User: The target is protein YciF from Gammaproteobacteria.

Target sequence: MNMKSIEDVFIHLLSDTYSAEKQLTRGLAKLARAASSEKLSAAFNAHLEETQGQIERIDQIIEQESNLKIKRMKCVAMEGLIEEANEVVESTEKK

Starting minibinder: MKEEFIELFESLEEKDEKMASFVSKELKKTDDPEFIALLKILRKALKVMYKIAEAALDVLKELS

Predicted structure:
């Protein structure tokens, strides 16, 4: 990873978090729909709402700090995990 | 500003730890193979989130 300063490292980590949280909300929505019980579905939806709240906090900070340049990126680790989850769901639906 | 980010990442770690604990408990209760696979993937995803947040907190300490 070619980072030029500690501030660049932080921006990368913040950007990675932001992307990963957005990816996680999509995965949680699928889990909530797949859950066999209402209690379990509610727990996943509650976590989804907390995750959305974190995204909104980052959005607010970005708006307040015009010099803070979030990078558009994908969290590679999260992308792979969400794709694995999609494959599990698709294989079951098809039988 | 630094304190806002510290609180943000600490809050993220807390919610991830709580959900990971919930997932571990649910894995003991279910015998549905599909649901087991999905819960294990979610647990790994939460670990990814936790590791990123921990690294961010370490970097924030260096900015001070």
């Amino acid at each position: 990873m070619n980072m030029k300063s500690i501030e660049d490292v932080f921006i990368h980590l913040l950007s990675d978090t932001y992307s990963a949280e957005k990816q996680l909300t999509r995965g949680l929505a699928k889990l909530a729909r797949a859950a066999s019980s209402e209690k379990l579905s509610a727990a996943f939806n509650a976590h989804l709402e907390e995750t959305q709240g974190q995204i909104e906090r980052i959005d607010q900070i970005i708006e307040q700090e015009s010099n803070l340049k979030i990078k558009r990126m994908k969290c590679v680790a999260m992308e792979g995990l969400i794709e694995e989850a999609n494959e599990v769901v698709e294989s079951t639906e098809k039988k | 500003m630094k304190e806002e980010f510290i609180e943000l990442f600490e809050s993220l770690e807390e919610k991830d730890e709580k959900m990971a604990s919930f997932v571990s408990k649910e894995l003991k209760k279910t015998d549905d193979p599909e649901f087991i696979a999905l819960l294990k993937i979610l647990r790994k995803a939460l670990k990814v989130m936790y590791k990123i947040a921990e690294a961010a907190l370490d970097v924030l300490k260096e900015l001070s």

Structures and changes in binding are all predicted here, not measured. What does F5M/E34R/I52F do to the binder?

Advisor: It makes a poorer predicted binder. In the first helix, Phe5 lies against the target's Phe10, Leu14, Ile61 and Leu68, while methionine reaches only Phe10 and Ile61. In the second, Arg34 lacks glutamate's hydrogen bond to target Thr92, and Phe52 shifts from target Thr17 to Asp16, Ala20 and Cys75. Thinner hydrophobic packing may contribute.

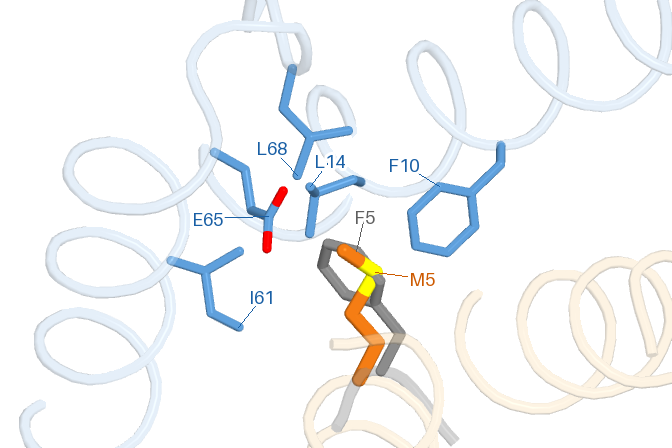
F5M near target Phe10, Leu14, Ile61 and Leu68, with the old side chain gray, the new one orange and the target blue. Only one of the repeated predictions is pictured each time, with dashes for its possible hydrogen bonds; the text counts only contacts that most of the models share.

User: What about E7W/E34V/A45W?

Advisor: Predicted binding is essentially unchanged. Trp45, in the second helix, extends alanine's contact with target Met78 to Leu24, Gly27, Leu81 and Ile82, and Trp7 rests on target Arg57. Binder positions 11 and 34 lose hydrogen bonds, however, perhaps offsetting the extra packing.

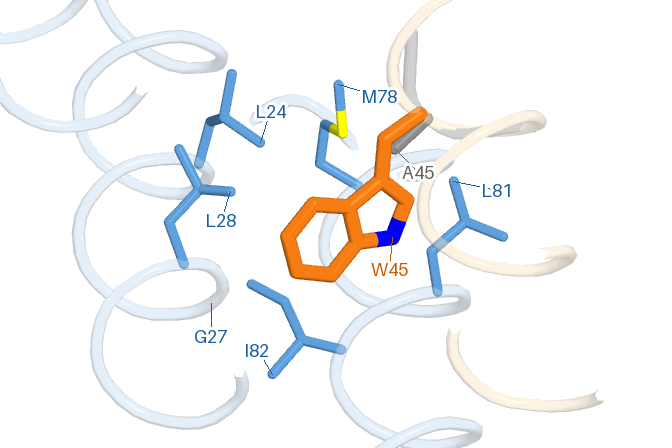
A45W among target Leu24, Gly27, Met78, Leu81 and Ile82.

User: And L8A/D16S/L38F?

Advisor: This is a far poorer predicted binder, with no reliable placement on the target. In the parent, Leu8 touches target Arg57 and Ile58, Asp16 only grazes His47, and Leu38 nestles among Leu31, Ala85, Val88 and Val89. A rigid ring may fit that hollow badly, but there are no new contacts to judge by.

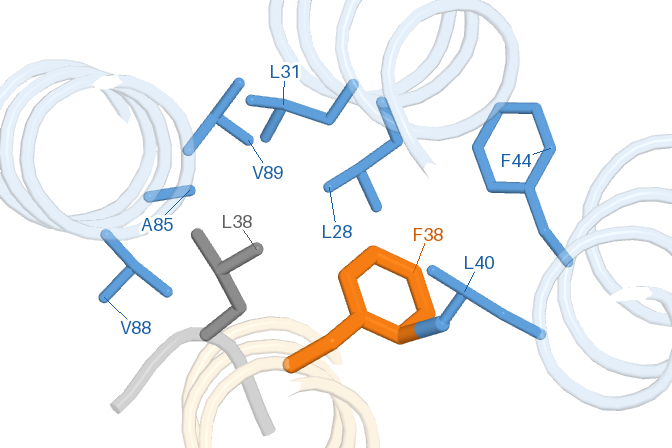
L38F with target Leu31, Ala85, Val88 and Val89.

User: How does E7V/L12P/D16N/L38V fare?

Advisor: Predicted binding is much weaker, and the binder's position is too uncertain to read contacts. Proline, replacing the leucine against target Glu21, could disrupt the first helix, and Val38 may underfill its hollow. Neither explanation is tested alone.

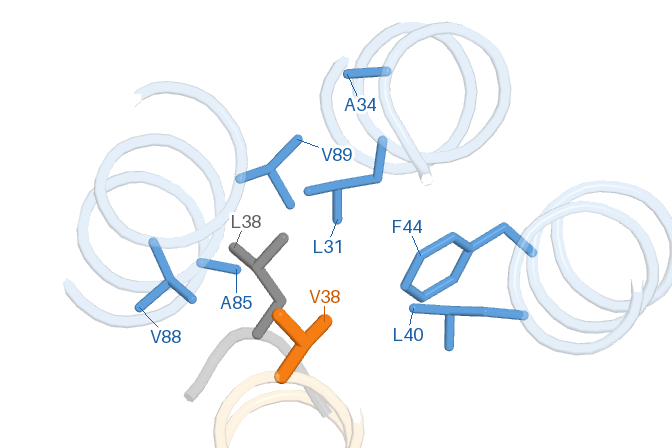
L38V beside target Leu31, Ala85, Val88 and Val89.

User: What happens with E4R/L42R/M49L?

Advisor: Predicted binding weakens. The second helix's Leu42 sits against the target's hydrophobic Leu28, Leu31 and Phe44, and arginine abandons them to hydrogen-bond with His47. Leu49 loses methionine's contact with target Ala20, while position 4 stays marginal. Putting a charge at that nonpolar patch is a plausible cost.

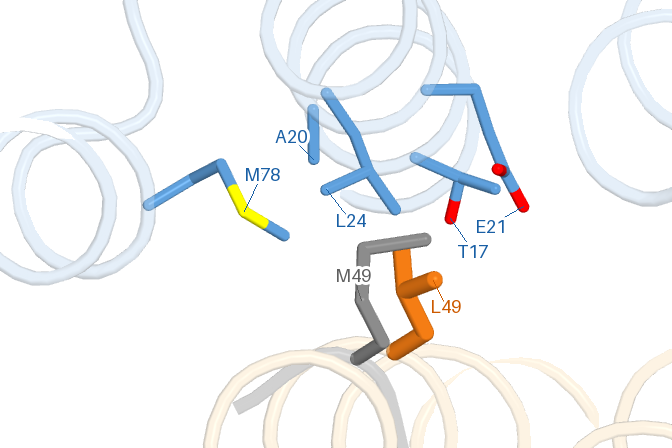
M49L near target Ala20, Glu21 and Met78.

User: And L8T/E26V, both in the first helix?

Advisor: The pair gives a much poorer predicted binder. Thr8 keeps target Arg57 but loses Ile58, and Val26 touches target Leu40 as glutamate did. The binder's Ser11 loses its hydrogen bond to Gln54, and its Asp16 nears the like-charged Glu21. These modest shifts hardly explain so large a drop, though both new residues are beta-branched and tend to form helices less readily.

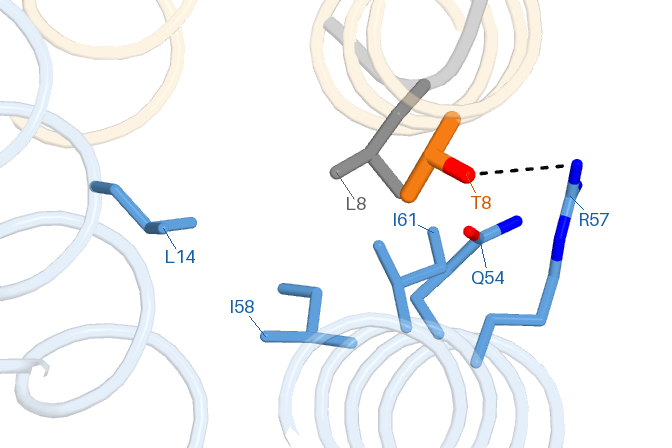
L8T alongside target Gln54, Arg57 and Ile58.

User: What does L12D/F35L/V48A do?

Advisor: It leaves predicted binding about level. Asp12 gains a hydrogen bond to target Gln54 but puts a negative charge beside Glu21. Leu35 keeps target Leu40 while losing Ala35 and Phe44, and Ala48 lets go of Ala77. Those lost contacts are apparently either minor or compensated.

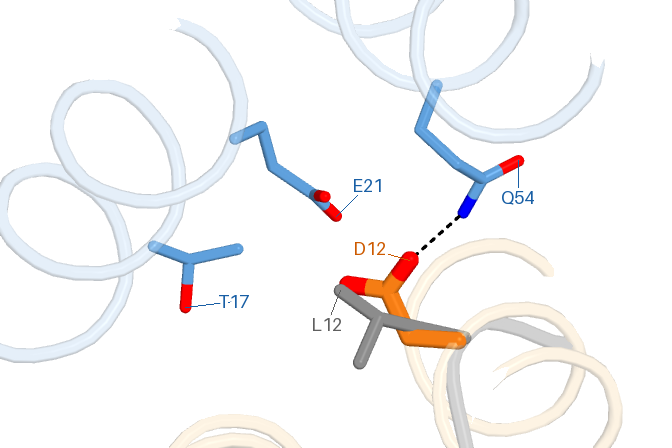
L12D with target Glu21 and Gln54.

User: How about L12R/M19W?

Advisor: This is a better predicted binder, and it becomes the parent. Arg12 turns leucine's simple contact with target Glu21 into a salt bridge. Further along the first helix, where methionine touched target Phe44 and His47, Trp19 spreads over Ala43, Ala46, His47 and Glu50 and hydrogen-bonds to Glu50. Tryptophan offers both a broad face and a donor, which seems to suit this partly polar surface, but either substitution could supply the gain.

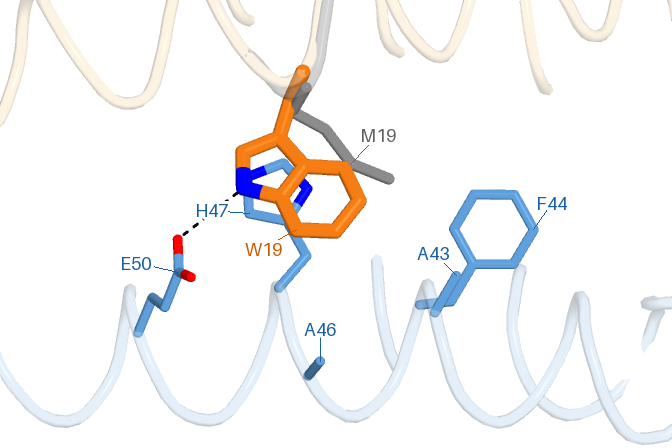
M19W against target Ala43, Ala46, His47 and Glu50.

User: What comes of E4L/L8A/R12S/I41V?

Advisor: Predicted binding is weaker than the parent's. Ser12 reduces the salt bridge with target Glu21 to a hydrogen bond, although the binder's Lys15 picks up that pairing. Ala8 loses target Ile58, Leu4 settles on Ile61, and Val41 retains Leu81, Glu84 and Ala85. The contacts point to no clear cause.

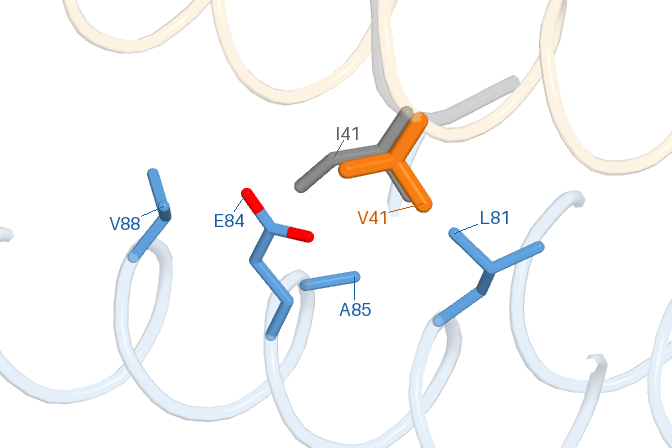
I41V facing target Leu81, Glu84 and Ala85.

User: And R12I/L38I/M49S/L63I?

Advisor: Predicted binding is stronger, so all four carry forward. Ile12 gives up the salt bridge and leans on target Gln54. Ser49 trades methionine's packing on target Ala20, Glu21, Leu24 and Met78 for a hydrogen bond to Glu21, so that acid still has a polar partner. Ile38 keeps target Leu31, Val88 and Val89 but not Ala85, and Ile63, near the binder's end, keeps Ile6, Glu7 and Phe10. No single substitution can take the credit.

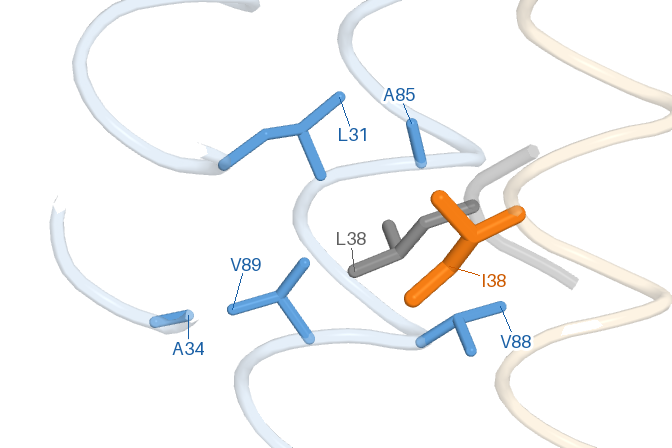
L38I among target Leu31, Ala85, Val88 and Val89.

User: What is the effect of F9L/A37R?

Advisor: There is no appreciable change in predicted binding. Phe9 in the first helix covers target Phe10, Leu14 and Thr17, whereas leucine merely brushes Phe10. Arg37 in the second adds a salt bridge to target Glu84 and firmer contact with Val88. The two effects may cancel.

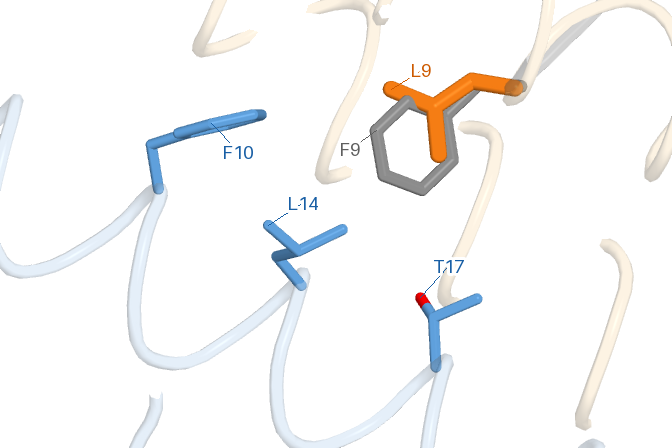
F9L near target Phe10, Leu14 and Thr17.

User: What about L8A/F35E/L46N?

Advisor: The result is a better predicted binder and the new parent. Asn46, in the second helix, hydrogen-bonds to target His47, which leucine only touched, a plausible gain from matching polar groups. Glu35 keeps phenylalanine's contact with target Leu40, and Ala8 keeps Arg57 while losing Ile58. L8A also appears in two poorer predicted binders, so its companions or the changed parent probably make the difference.

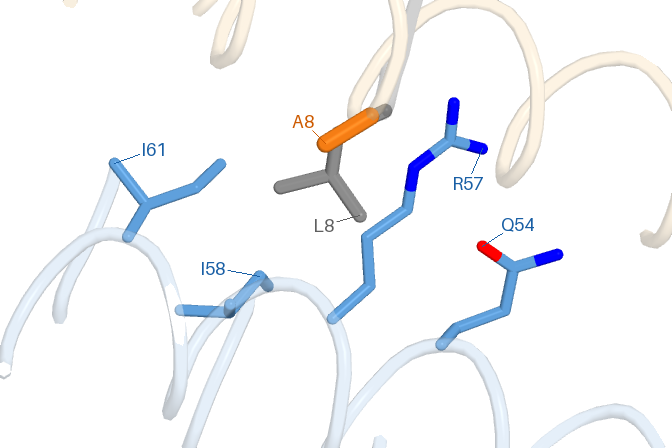
L8A beside target Arg57 and Ile58.

User: How does L39T/I52A do?

Advisor: Predicted binding falls sharply. Both substitutions shrink hydrophobic side chains in the second helix. Thr39 barely reaches target Phe44, on which leucine rested, and Ala52 loses target Asp16, though it stays on Thr17 with a backbone hydrogen bond. The binder's Trp19 also shifts off Ala43 and Ala46, and its Lys18 loses a salt bridge to Glu50, suggesting a disturbance across both helices.

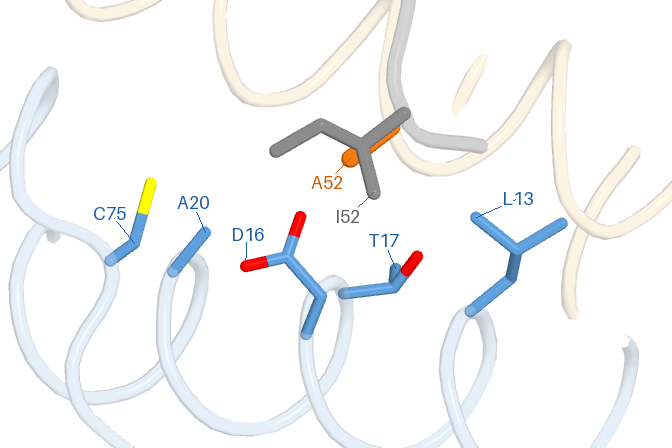
I52A next to target Asp16 and Thr17.

User: And S11N/I12L/I63V?

Advisor: It is a far poorer predicted binder. Ser11, in the first helix, hydrogen-bonds to target Gln54 and Arg57, while asparagine scarcely meets either. Val63 holds target Ile6 but loses Glu7 and Phe10. Leu12 adds contact with target Glu21, apparently too little to compensate.

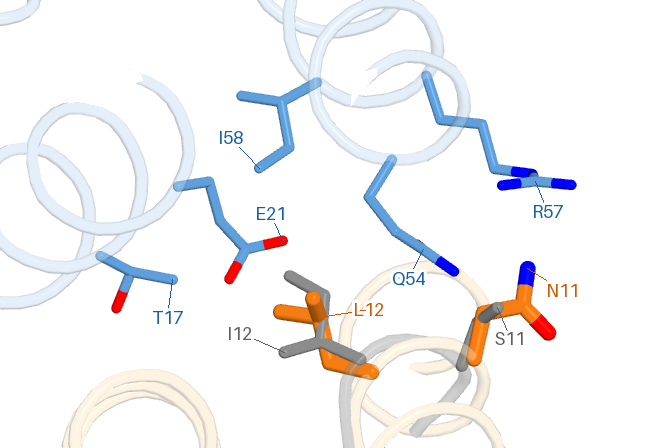
I12L and S11N with target Glu21, Gln54 and Arg57.

User: What does S11N/E34F/I38V/L39F give?

Advisor: Much weaker predicted binding. Asn11 again misses serine's hydrogen bonds. Phe34 touches target Val88 and Thr92 but cannot hydrogen-bond, and Val38 no longer reaches target Phe44, although Phe39 contacts both Phe44 and Leu40. S11N and Val38 each recur in large predicted losses, making them suspects, though neither is isolated.

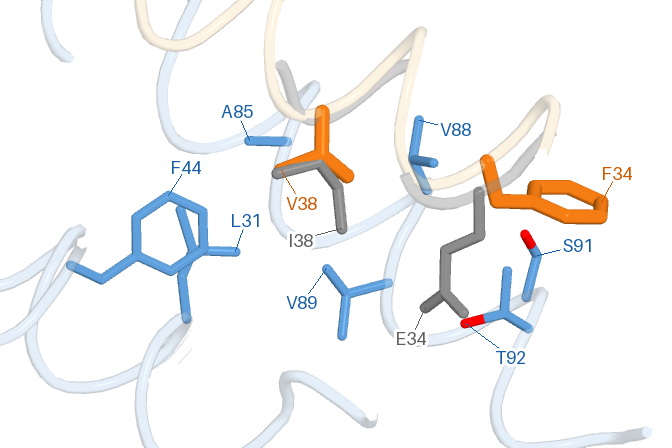
I38V and E34F near target Leu31, Phe44, Val88 and Thr92.

User: How about D16S/K18R?

Advisor: Predicted binding stays about the same. Ser16 removes a negative charge near target Glu21 and makes no lasting contact, while Arg18 preserves lysine's salt bridge to target Glu50. The binder's Ser11 loses its bond to Arg57 as its Lys15 gains one to Thr51. Relieving the repulsion brings no evident net benefit.

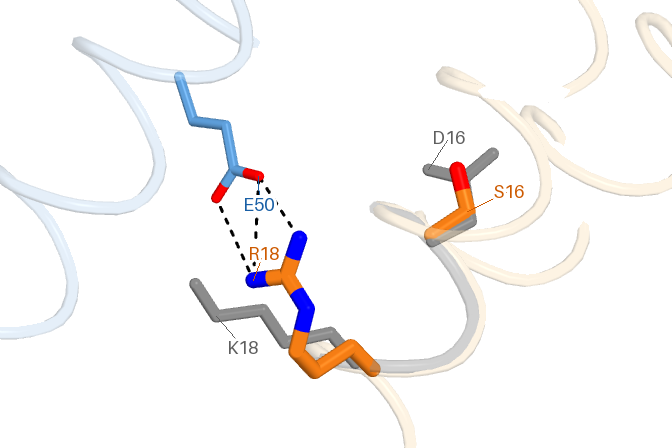
K18R and D16S, with target Glu50.

User: And S11F/E34K/N46H?

Advisor: This makes a poorer predicted binder. Phe11 touches target Arg57, Lys34 touches Thr92 and His46 touches His47, but each loses the hydrogen bonding of the residue it replaces. Contact alone seems an inadequate substitute at one or more of these sites.

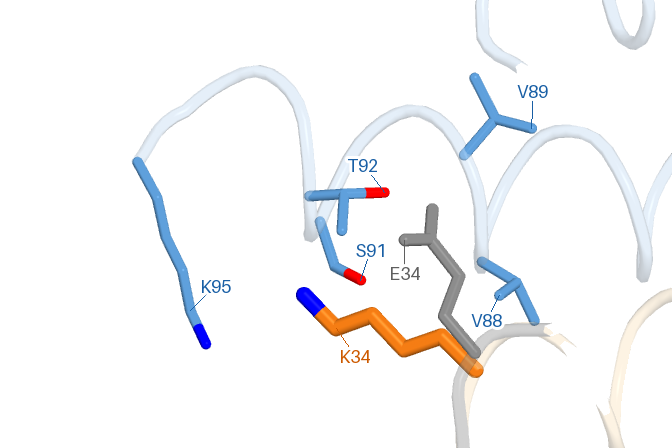
E34K near target Val88 and Thr92.

User: Which design comes out best, and what does this target want?

Advisor: The best carries L8A/L12I/M19W/F35E/L38I/L46N/M49S/L63I. It is a far better predicted binder than the start, with a confidently modelled interface.

Its sequence: MKEEFIEAFESIEEKDEKWASFVSKELKKTDDPEEIAILKILRKANKVSYKIAEAALDVLKEIS

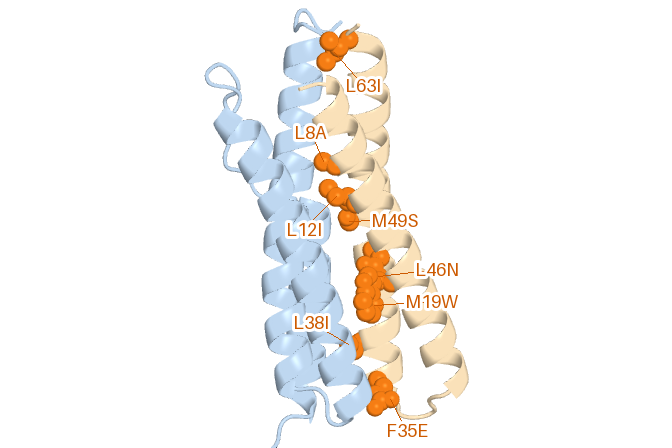
The final complex, with the target pale blue, the binder pale orange and side chains that differ from the start as orange spheres.

The predictions favor two helices with hydrophobic anchors along their length, though every substitution is judged in combination. Binder Phe5, Val59 and Ile63 surround target Phe10, and Ile52 covers Thr17. At the other end, leucine or isoleucine at 38, with Leu39 and Leu42, meets the patch formed by target Leu28, Leu31, Phe44 and Val88.

Polar target residues appear to favor matching partners: binder Ser11 for Gln54 and Arg57, Asn46 for His47, Ser49 and Lys15 for Glu21, Glu34 for Thr92, and Trp19 with a positive residue at 18 for Glu50. Binder positions 16 and 35 look more permissive.

Weaker predicted binding accompanies proline in the first helix, arginine at 42, larger residues at 11, valine at 63, and either markedly smaller or aromatic residues at 38, 39 and 52, so these are the choices to avoid.